The surface that this antibody covered on the NlpE C-terminal OB domain-containing protein from Pedobacter took in a short helix, neighbouring strands and nearby loops, with charged, polar and hydrophobic side chains interspersed.

Target sequence: MNTYKKLFIAFFATIFLLYSCSDEKKVDEKSKPTIIKGLYSFGPEIKSFTDCIENKEYWVADSAKTLELAYNNLGFEKPYTPVYIEAECHFVKSDTSINADYDSTMVVTKLIKISKEIPEGPCSQ

Starting antibody Fv: VH: QVQLRESGPGLVKPSQTLSLTCTVSGDSISNEYYLWNWIRQRPGRGLEWIGYILFSGRAFYNPSLRSRIAISLETAKNQLSLRLSSVSAADTAIYYCARENLEGGDDFGGKEFAFWGQGTLVTVSS VL: DIQMTQSPSSLSASVGDRVTITCRASHNVDEYVNWYQQKPGKAPKLLIYAADTLQSGVPSRFSGSGSRTDFTLTISSLQPEDFAAYYCQQTFEPPPTFGQGTRLEIK

Predicted starting complex, target first:
């Protein structure tokens, strides 16, 4: 029983690998979804996220406008006041004129937390 | 159950201001989960996004029309409005309002532009 | 602005045919493409969002696929009520933009 199942599993794994090779020419440039924490800044011209650990900035693509709504609901009088966020996202290469100043674009898929108060850690100071 | 209805003049003269109202029933226009959009469809040109307005009253416009557009909320009447100034024959179109759903994840709420008004034809002619 | 280009501009097909309409974005729009159906005299109706997710109440013969720049709407078995115009739309980068439309005629 075990030998037959082990051989059967190995056979399917080999076939699966062969079928997977056909996808390499059309590599999906979209990175794996992650949860990231940092500072979000929003205004008329710029939508940016800062990873405070790596000190790296990203353009923000917020297609569902979740961050925009949440940021606006915080009620700042001036744009660009940084706020703390935790979000689910993935990254794509920045390739448009609007995001050209950023190497990568953070594509936000879910907002987990937004706060005026920046927790103690890499983003505070 | 959400219904949107556009209203306004069907005929506007060149150089005047086009003014439209979208009346919302079955939901509050002040809902923080929705954006209220204007979209138009010009003959032979397909669909063109005009702009949207947030619950806060902050509006965002298509750059191609930005200098001529004003979108506002009239929360007491559960309405949003569109003003398009200095119109020409090129502004002849069917104008739609549409609700954009931001975080309503259920299938009954829809996504993106799932709820549209019936549209109202505006003709710009002498 | 991101341009959305649909192909074909029009096509004729018979009931029961498999129909494919394509949409190409001028830049990477990730998976943020919607598909709409518009019947004469009616507002557009959302069919597909996020490239491949079927809107509630839309028949399962409609499907979407694609990512980045190339997207496809497929009707697996064309029905008489599917005579309409079809539009793609990107929502990745403001302003959201629509394809020029595809007119589907039933023979």
């Amino acid at each position: 029983m075990n030998t037959y199942k082990k051989l059967f599993i190995a056979f399917f794994a080999t076939i699966f690998l062969l079928y997977s090779c056909s996808d390499e020419k059309k590599v999906d440039e979209k990175s794996k979804p992650t949860i990231i924490k940092g500072l979000y800044s929003f205004g008329p011209e710029i939508k940016s996220f800062t990873d405070c650990i790596e000190n790296k900035e990203y353009w923000v693509a917020d297609s569902a406008k979740t961050l925009e709504l949440a940021y606006n609901n915080l009620g700042f009088e001036k744009p660009y006041t940084p706020v703390y966020i935790e979000a689910e996202c993935h990254f794509v290469k920045s390739d448009t004129s609007i995001n050209a100043d950023y190497d990568s674009t953070m594509v936000v898929t879910k907002l987990i937390k937004i706060s005026k108060e920046i927790p103690e850690g890499p983003c505070s100071q | 159950q959400v219904q949107l209805r556009e209203s306004g003049p069907g005929l506007v003269k060149p150089s005047q201001t086009l003014s439209l109202t979208c009346t919302v029933s079955g939901d509050s226009i002040s809902n923080e989960y929705y954006l209220w959009n204007w979209i138009r469809q010009r003959p032979g040109r397909g669909l063109e996004w005009i702009g949207y307005i947030l619950f806060s009253g902050r509006a965002f416009y298509n750059p191609s029309l930005r200098s001529r557009i004003a979108i506002s909320l009239e929360t007491a009447k559960n309405q949003l409005s569109l003003r398009l100034s200095s119109v020409s024959a090129a502004d002849t179109a069917i104008y739609y309002c549409a609700r954009e759903n931001l975080e309503g994840g259920d299938d009954f709420g829809g996504k993106e532009f799932a709820f549209w008004g019936q549209g109202t034809l505006v003709t710009v002619s002498s | 602005d991101i341009q959305m280009t649909q192909s074909p501009s029009s096509l004729s097909a018979s009931v029961g045919d498999r129909v494919t309409i394509t949409c190409r974005a001028s830049h990477n729009v990730d998976e943020y493409v919607n598909w709409y159906q518009q019947k004469p005299g009616k507002a557009p109706k959302l069919l597909i969002y996020a490239a491949d997710t079927l809107q509630s109440g839309v028949p399962s013969r409609f499907s979407g696929s694609g990512s980045r720049t190339d997207f496809t709407l497929t009707i697996s078995s064309l029905q008489p009520e599917d005579f309409a115009a079809y539009y793609c739309q990107q929502t990745f980068e403001p302003p959201p933009t629509f394809g020029q439309g595809t007119r589907l005629e039933i023979k």

All structures and binding outcomes here were predicted from models, and none was measured. HC and LC mark the antibody's heavy and light chains, each numbered sequentially.

At the start, HC L35, Y52 and L102 surrounded target K65, which formed a salt bridge with HC E100. The second heavy-chain binding loop, CDR-H2, lay along the helix at target E68 and N72, while the LC covered target A61, S63, H90, T96 and V107. Each step mutated the parent, the best design so far, and was compared with it.

## Step 1: HC 112

The variant HC E112->Y showed a large loss in predicted affinity and was discarded. This CDR-H3 glutamate had no lasting contact with the target, and the tyrosine variant could not be placed reliably, so contacts did not explain the loss.

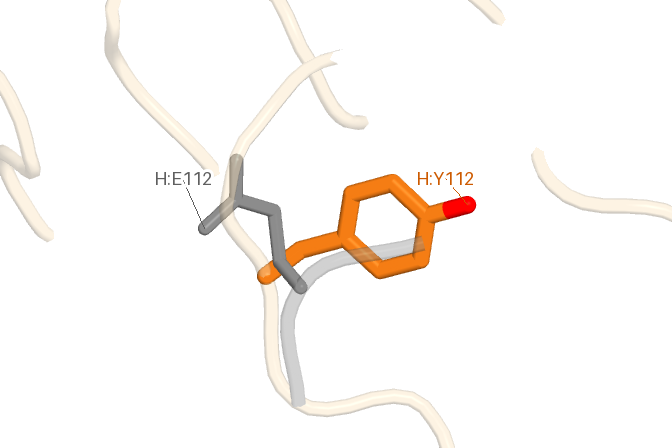
HC E112->Y is overlaid on the parent's pose, old side chain gray and new orange, with no target residue (blue in other close-ups) near enough to draw. These views use one predicted model apiece and draw its polar contacts as dashes; only those that persist from model to model count as bonds in the text.

## Step 2: HC 100

The binder with HC E100->N was predicted to be far weaker than the parent, which was kept. The glutamate had paired with target K65, and the variant had no dependable pose. Asparagine is shorter and neutral, so losing the salt bridge was the likely cause.

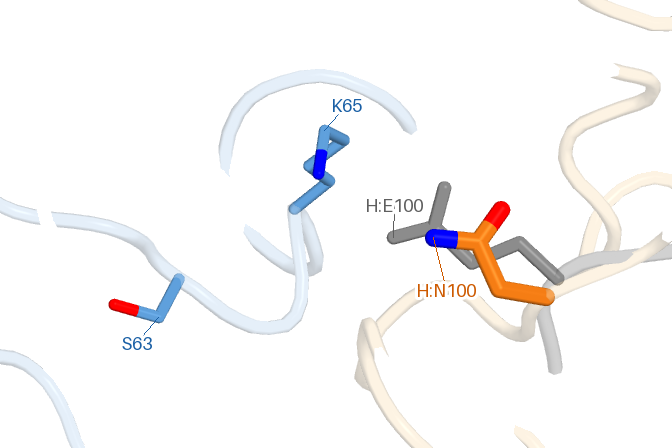
HC E100->N is overlaid on the parent's pose beside target S63 and K65.

## Step 3: HC 55 and LC 93

Applied to the parent, HC F55->Y + LC E93->Y strongly disfavored predicted binding and was dropped. HC F55 had only grazed target N73, whereas LC E93 had hydrogen-bonded to target T96 and packed against T96 and I98. The variant's placement was uncertain. A bulky ring may have fitted that target loop poorly, but this step did not separate the mutations.

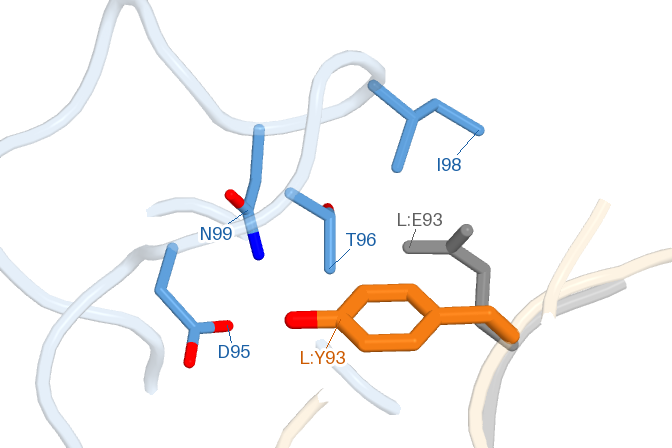
LC E93->Y is overlaid on the parent's pose near target D95, T96, I98 and N99.

## Step 4: HC 32

HC E32->D lowered predicted affinity, so the parent stayed. The glutamate had brushed target L69 and N73, and the variant could not be confidently positioned. Aspartate keeps the charge with less reach, but such faint contacts offered little explanation.

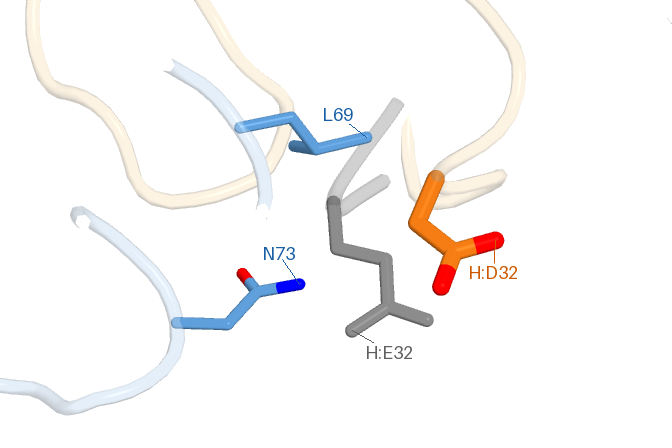
HC E32->D is shown with target L69 and N73.

## Step 5: LC 30

With LC D30->G, the binder was modelled as much weaker and was set aside. The aspartate had rested against target H90 and hydrogen-bonded to it. No trustworthy pose emerged with glycine, which has no side chain to make those contacts and may also have loosened CDR-L1.

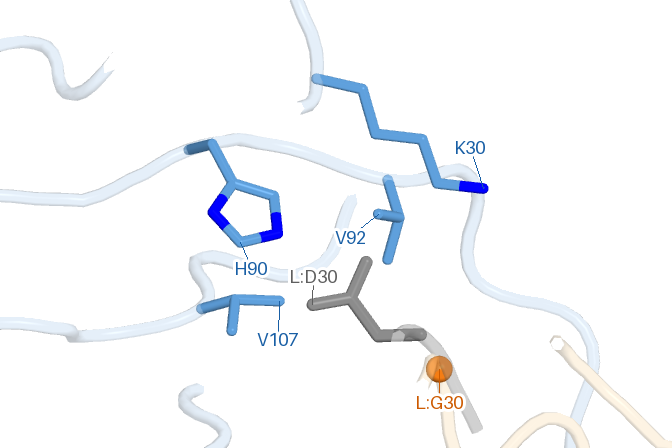
LC D30->G is shown with target K30, H90, V92 and V107.

## Step 6: LC 32

LC Y32->H weighed heavily against predicted binding and was not kept. The tyrosine had packed against target S63 and V107. The variant's pose was unresolved, but a smaller, more polar ring would plausibly cover this patch less well.

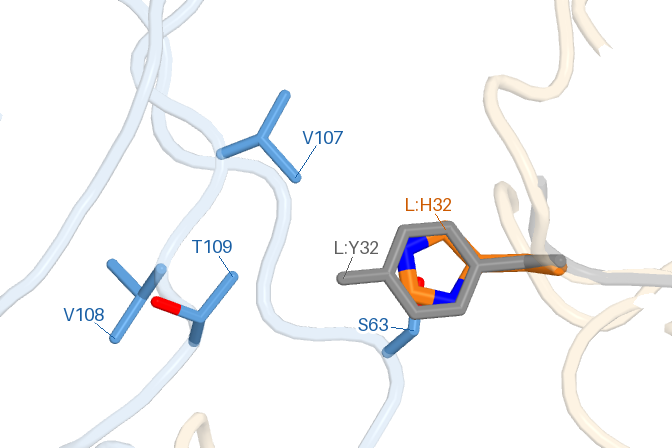
LC Y32->H is overlaid on the parent's pose near target S63, V107, V108 and T109.

## Step 7: HC 56 and LC 92

The variant HC S56->N + LC F92->L suffered a large loss in computed affinity and was rejected. HC S56 had hydrogen-bonded to target N72, and LC F92 had lain against target A61. The new contacts could not be established. Either a longer polar group at the helix or a missing ring over the strand could have been responsible.

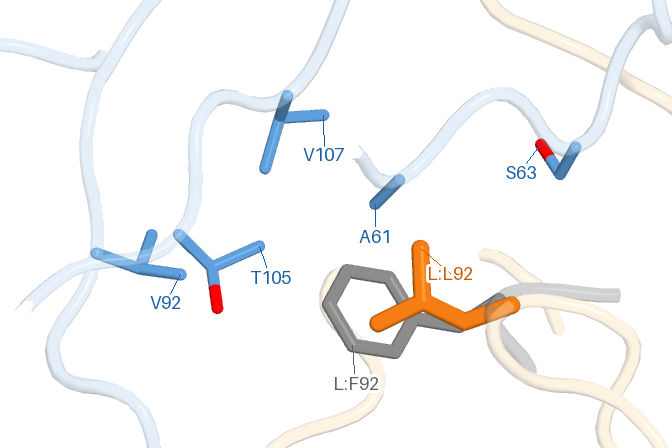
LC F92->L is shown with target A61, S63, V92, T105 and V107.

## Step 8: HC 107 and 111

The binder with HC D107->G + HC K111->S was predicted to be stronger and became the parent. Neither original residue had held a steady target contact. Now HC S111 hydrogen-bonded to the backbone of target S63, and HC G107 lightly touched target T109. Smaller residues may have let CDR-H3 settle closer, though neither mutation could be credited alone.

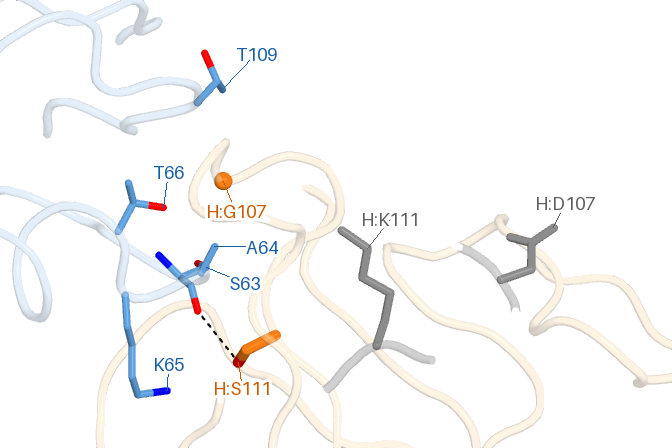
HC D107->G + HC K111->S is shown near target S63, K65 and T109, with the old binder overlaid on the new pose.

## Step 9: HC 111 and LC 27

Introducing HC S111->L + LC H27->T sharply disfavored modelled binding, and the parent was retained. HC S111 had bonded to the backbone of target S63, which leucine's side chain cannot do. LC H27 had packed against target D95 and T96, perhaps beyond threonine's reach. The variant lacked a reliable pose, and either change could have mattered.

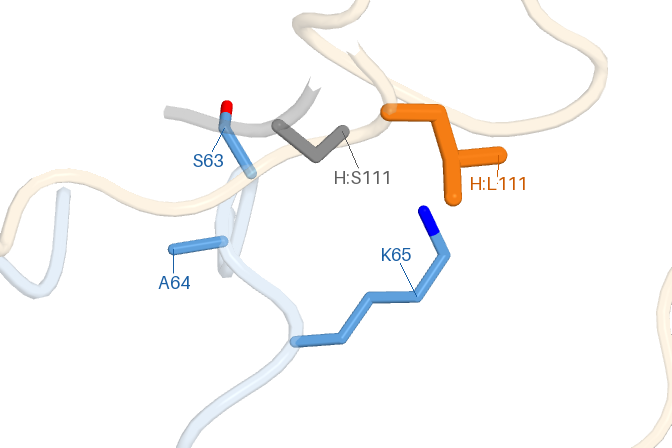
HC S111->L is overlaid on the parent's pose beside target S63, A64 and K65.

## Step 10: LC 32 and 92

LC Y32->F + LC F92->Q caused a steep fall in predicted affinity and was discarded. Both original rings had met target V107, with LC Y32 also on target S63 and LC F92 on target A61. No clear pose was found for the variant. Placing a polar amide on this hydrophobic patch was a plausible cause, although the lost tyrosine hydroxyl may have contributed.

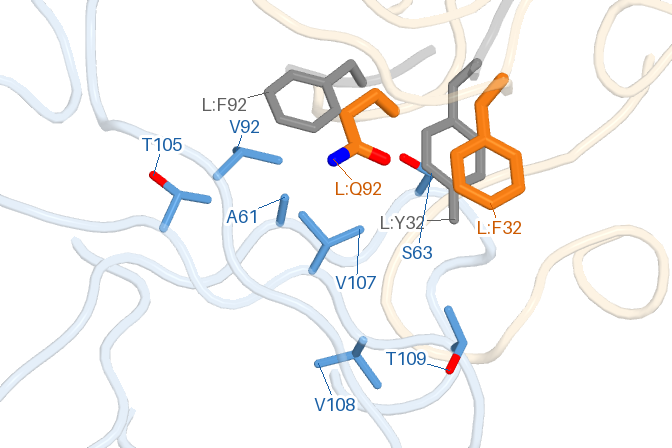
LC Y32->F + LC F92->Q is overlaid on the parent's pose near target A61, S63 and V107.

## Step 11: HC 102

HC L102->V gave a stronger predicted binder and was carried forward. Valine packed against target K65 and L69, just as leucine had. Its shorter, beta-branched side chain may have fitted with less strain, but the unchanged partners left the reason open.

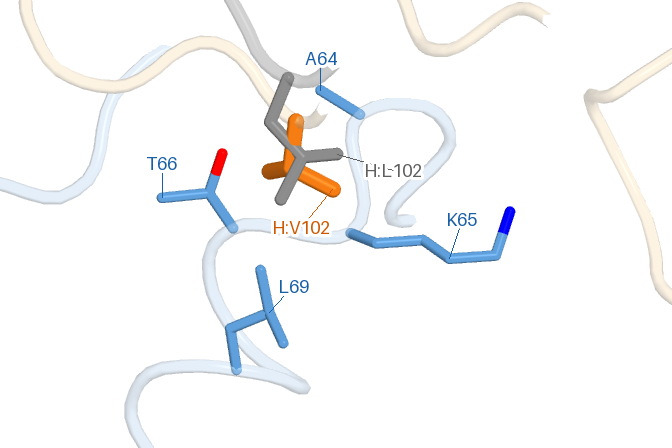
HC L102->V is shown with target A64, K65, T66 and L69.

## Step 12: HC 35

Applied to the parent, HC L35->I favored predicted binding and was kept. Both isomers packed against target K65, while elsewhere LC D30 gained packing against target H90. Moving the side chain's branch point may have subtly adjusted how the antibody sat.

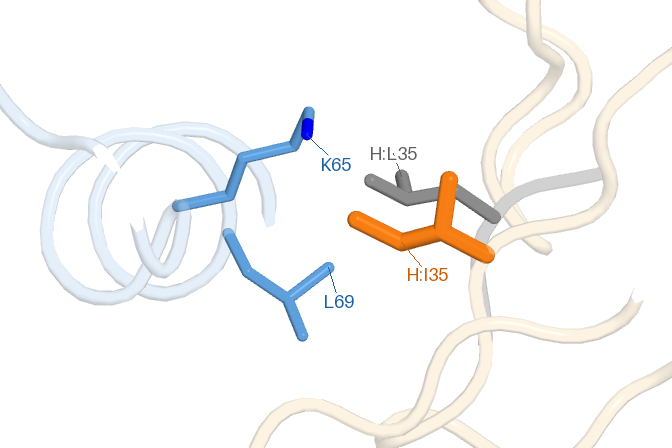
HC L35->I is shown with target K65 and L69.

## Step 13: HC 55

The variant HC F55->Y roughly matched the parent in predicted affinity and was not adopted. Phenylalanine had packed against target L69 and N73. Tyrosine kept the N73 contact and added a hydrogen bond there, but packing on target L69 disappeared, as did that of LC D30 on target H90. These changes may have cancelled out. The neutral result also pointed to LC E93->Y as the likelier problem in step 3, albeit on a different parent.

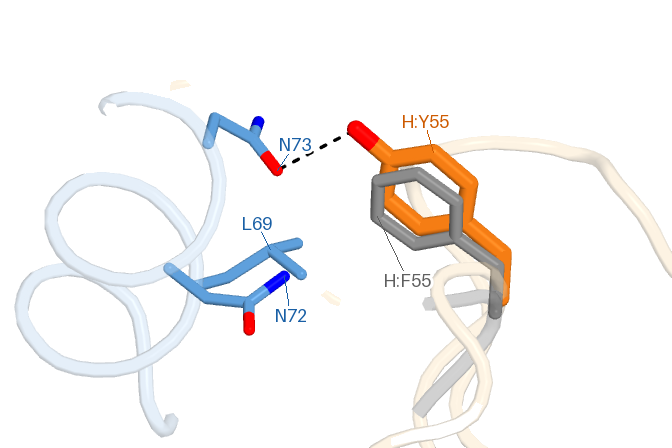
HC F55->Y is shown with target L69, N72 and N73.

## Step 14: HC 60

The binder with HC F60->T was computed to be stronger and replaced the parent. The ring had packed against target F42 and E68, whereas threonine only skimmed E68. HC R58 gained a hydrogen bond to the backbone of target F76, and a backbone-to-backbone bond between HC S111 and target S63 was lost. Removing bulk may have let CDR-H2 reposition, outweighing the lost packing.

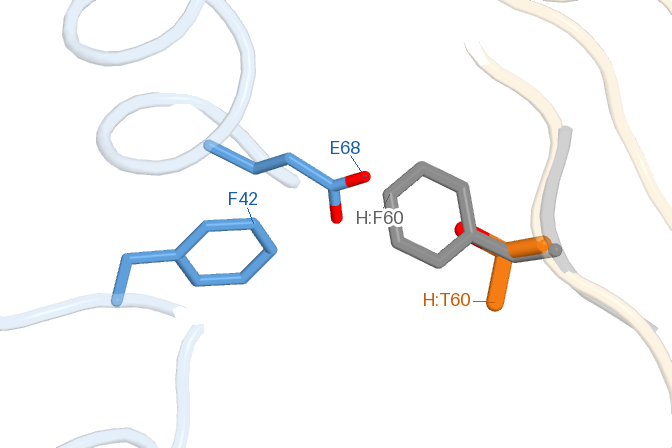
HC F60->T is shown with target F42 and E68.

## Step 15: HC 55, 104 and 109

Together, HC F55->Y + HC G104->D + HC G109->W favored predicted binding, and all were carried forward. This time the tyrosine hydrogen-bonded to target N73 while preserving the packing on both L69 and N73. HC 104 had no steady target contact before or after, and HC W109 had none where glycine had grazed target S63.

Their neighbours did gain contacts. The HC D106 backbone hydrogen-bonded to target T66, HC G107 paired backbones with target T109, and HC F108 packed against target K30. The CDR-H3 mutations may therefore have reshaped the loop, though their individual effects were not isolated.

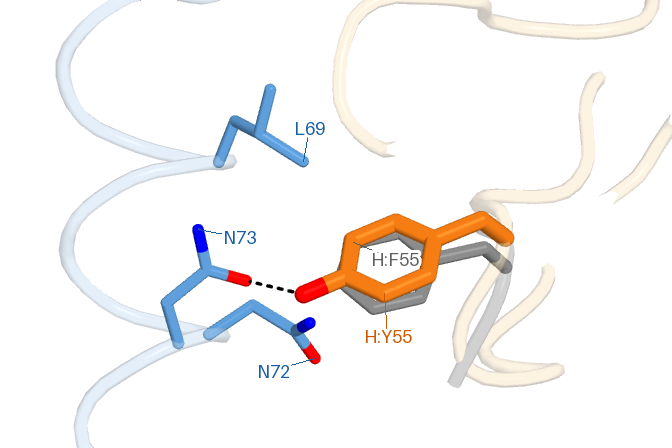
HC F55->Y is shown beside target L69, N72 and N73.

## Step 16: HC 56

HC S56->I brought a loss in predicted affinity and was dropped. Isoleucine replaced serine's hydrogen bond to target N72 with simple packing. CDR-H3 also lost backbone hydrogen bonds to target L111 and T66, and its packing on target K30. A small hydroxyl group seemed to suit this site, a reading consistent with step 7.

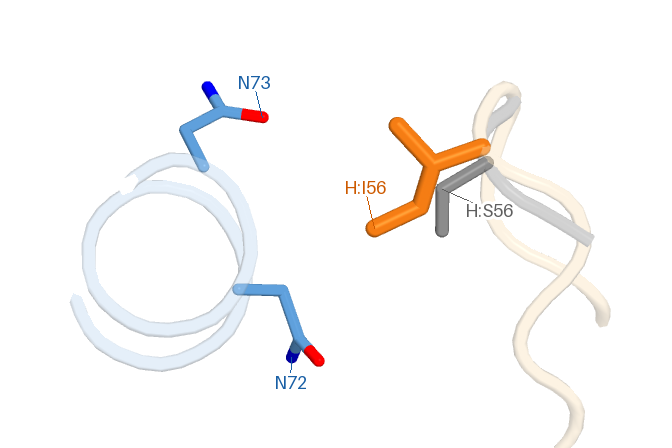
HC S56->I is shown with target N72 and N73.

## Step 17: HC 102, HC 108 and LC 28

The binder with HC V102->Q + HC F108->Y + LC N28->W was predicted to be far weaker, so the parent stood. Glutamine traded valine's packing on target K65 and L69 for a hydrogen bond to the backbone of target A64. HC Y108 lost phenylalanine's hold on target K30 and T109. LC W28 packed against target V92, which asparagine had only brushed.

The pose shifted, adding contacts with target W59, E68 and I98 but breaking CDR-H3 backbone bonds to target T66, T109 and L111. The new contacts apparently could not compensate, and no single mutation could be blamed.

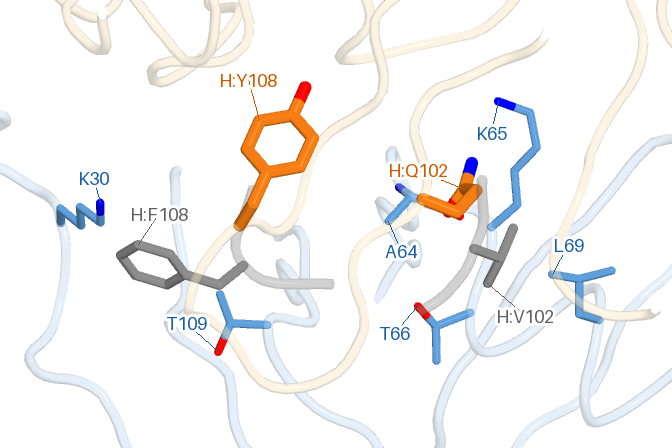
HC V102->Q + HC F108->Y is shown with target K30, A64, K65, L69 and T109.

## What the predictions favored

The best design came from step 15 and was predicted to bind far better than the start. Its mutations were all in the HC: L35->I + F55->Y + F60->T + L102->V + G104->D + D107->G + G109->W + K111->S.

Final antibody Fv: VH: QVQLRESGPGLVKPSQTLSLTCTVSGDSISNEYYIWNWIRQRPGRGLEWIGYILYSGRATYNPSLRSRIAISLETAKNQLSLRLSSVSAADTAIYYCARENVEDGDGFWGSEFAFWGQGTLVTVSS VL: DIQMTQSPSSLSASVGDRVTITCRASHNVDEYVNWYQQKPGKAPKLLIYAADTLQSGVPSRFSGSGSRTDFTLTISSLQPEDFAAYYCQQTFEPPPTFGQGTRLEIK

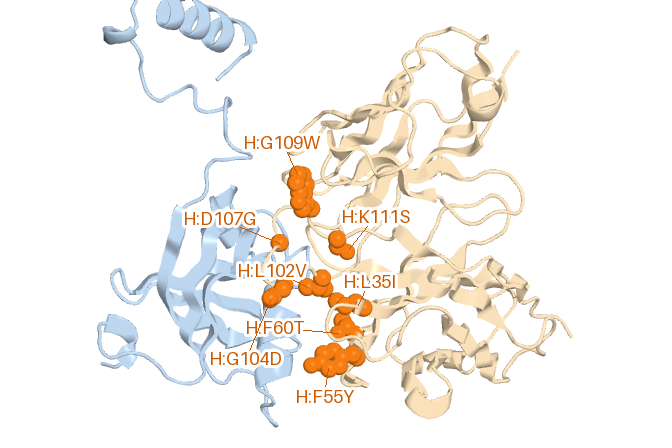
The final complex is shown with the target pale blue, the binder pale orange and side chains that differ from the start as orange spheres.

Around target K65, the predictions favored an acid at HC 100, flanked by HC Y52 and beta-branched hydrophobic residues at HC 35 and 102. Along the helix, they favored an aromatic ring at HC 55, serine at HC 56 and threonine over phenylalanine at HC 60. In CDR-H3, the preferred combination included small residues at HC 107 and 111, phenylalanine at HC 108, and backbone hydrogen bonds to target T66, T109 and L111.

On the LC, the models favored retaining aromatics at 32 and 92 over target V107, and hydrogen-bonding acids at 30 and 93 facing target H90 and T96, although LC 92 and 93 were changed only in combinations. The changes to avoid were those that removed these polar partners, shrank the LC rings, put tyrosine at HC 112, shortened HC E32 or cost CDR-H3 its backbone bonds along the target strand.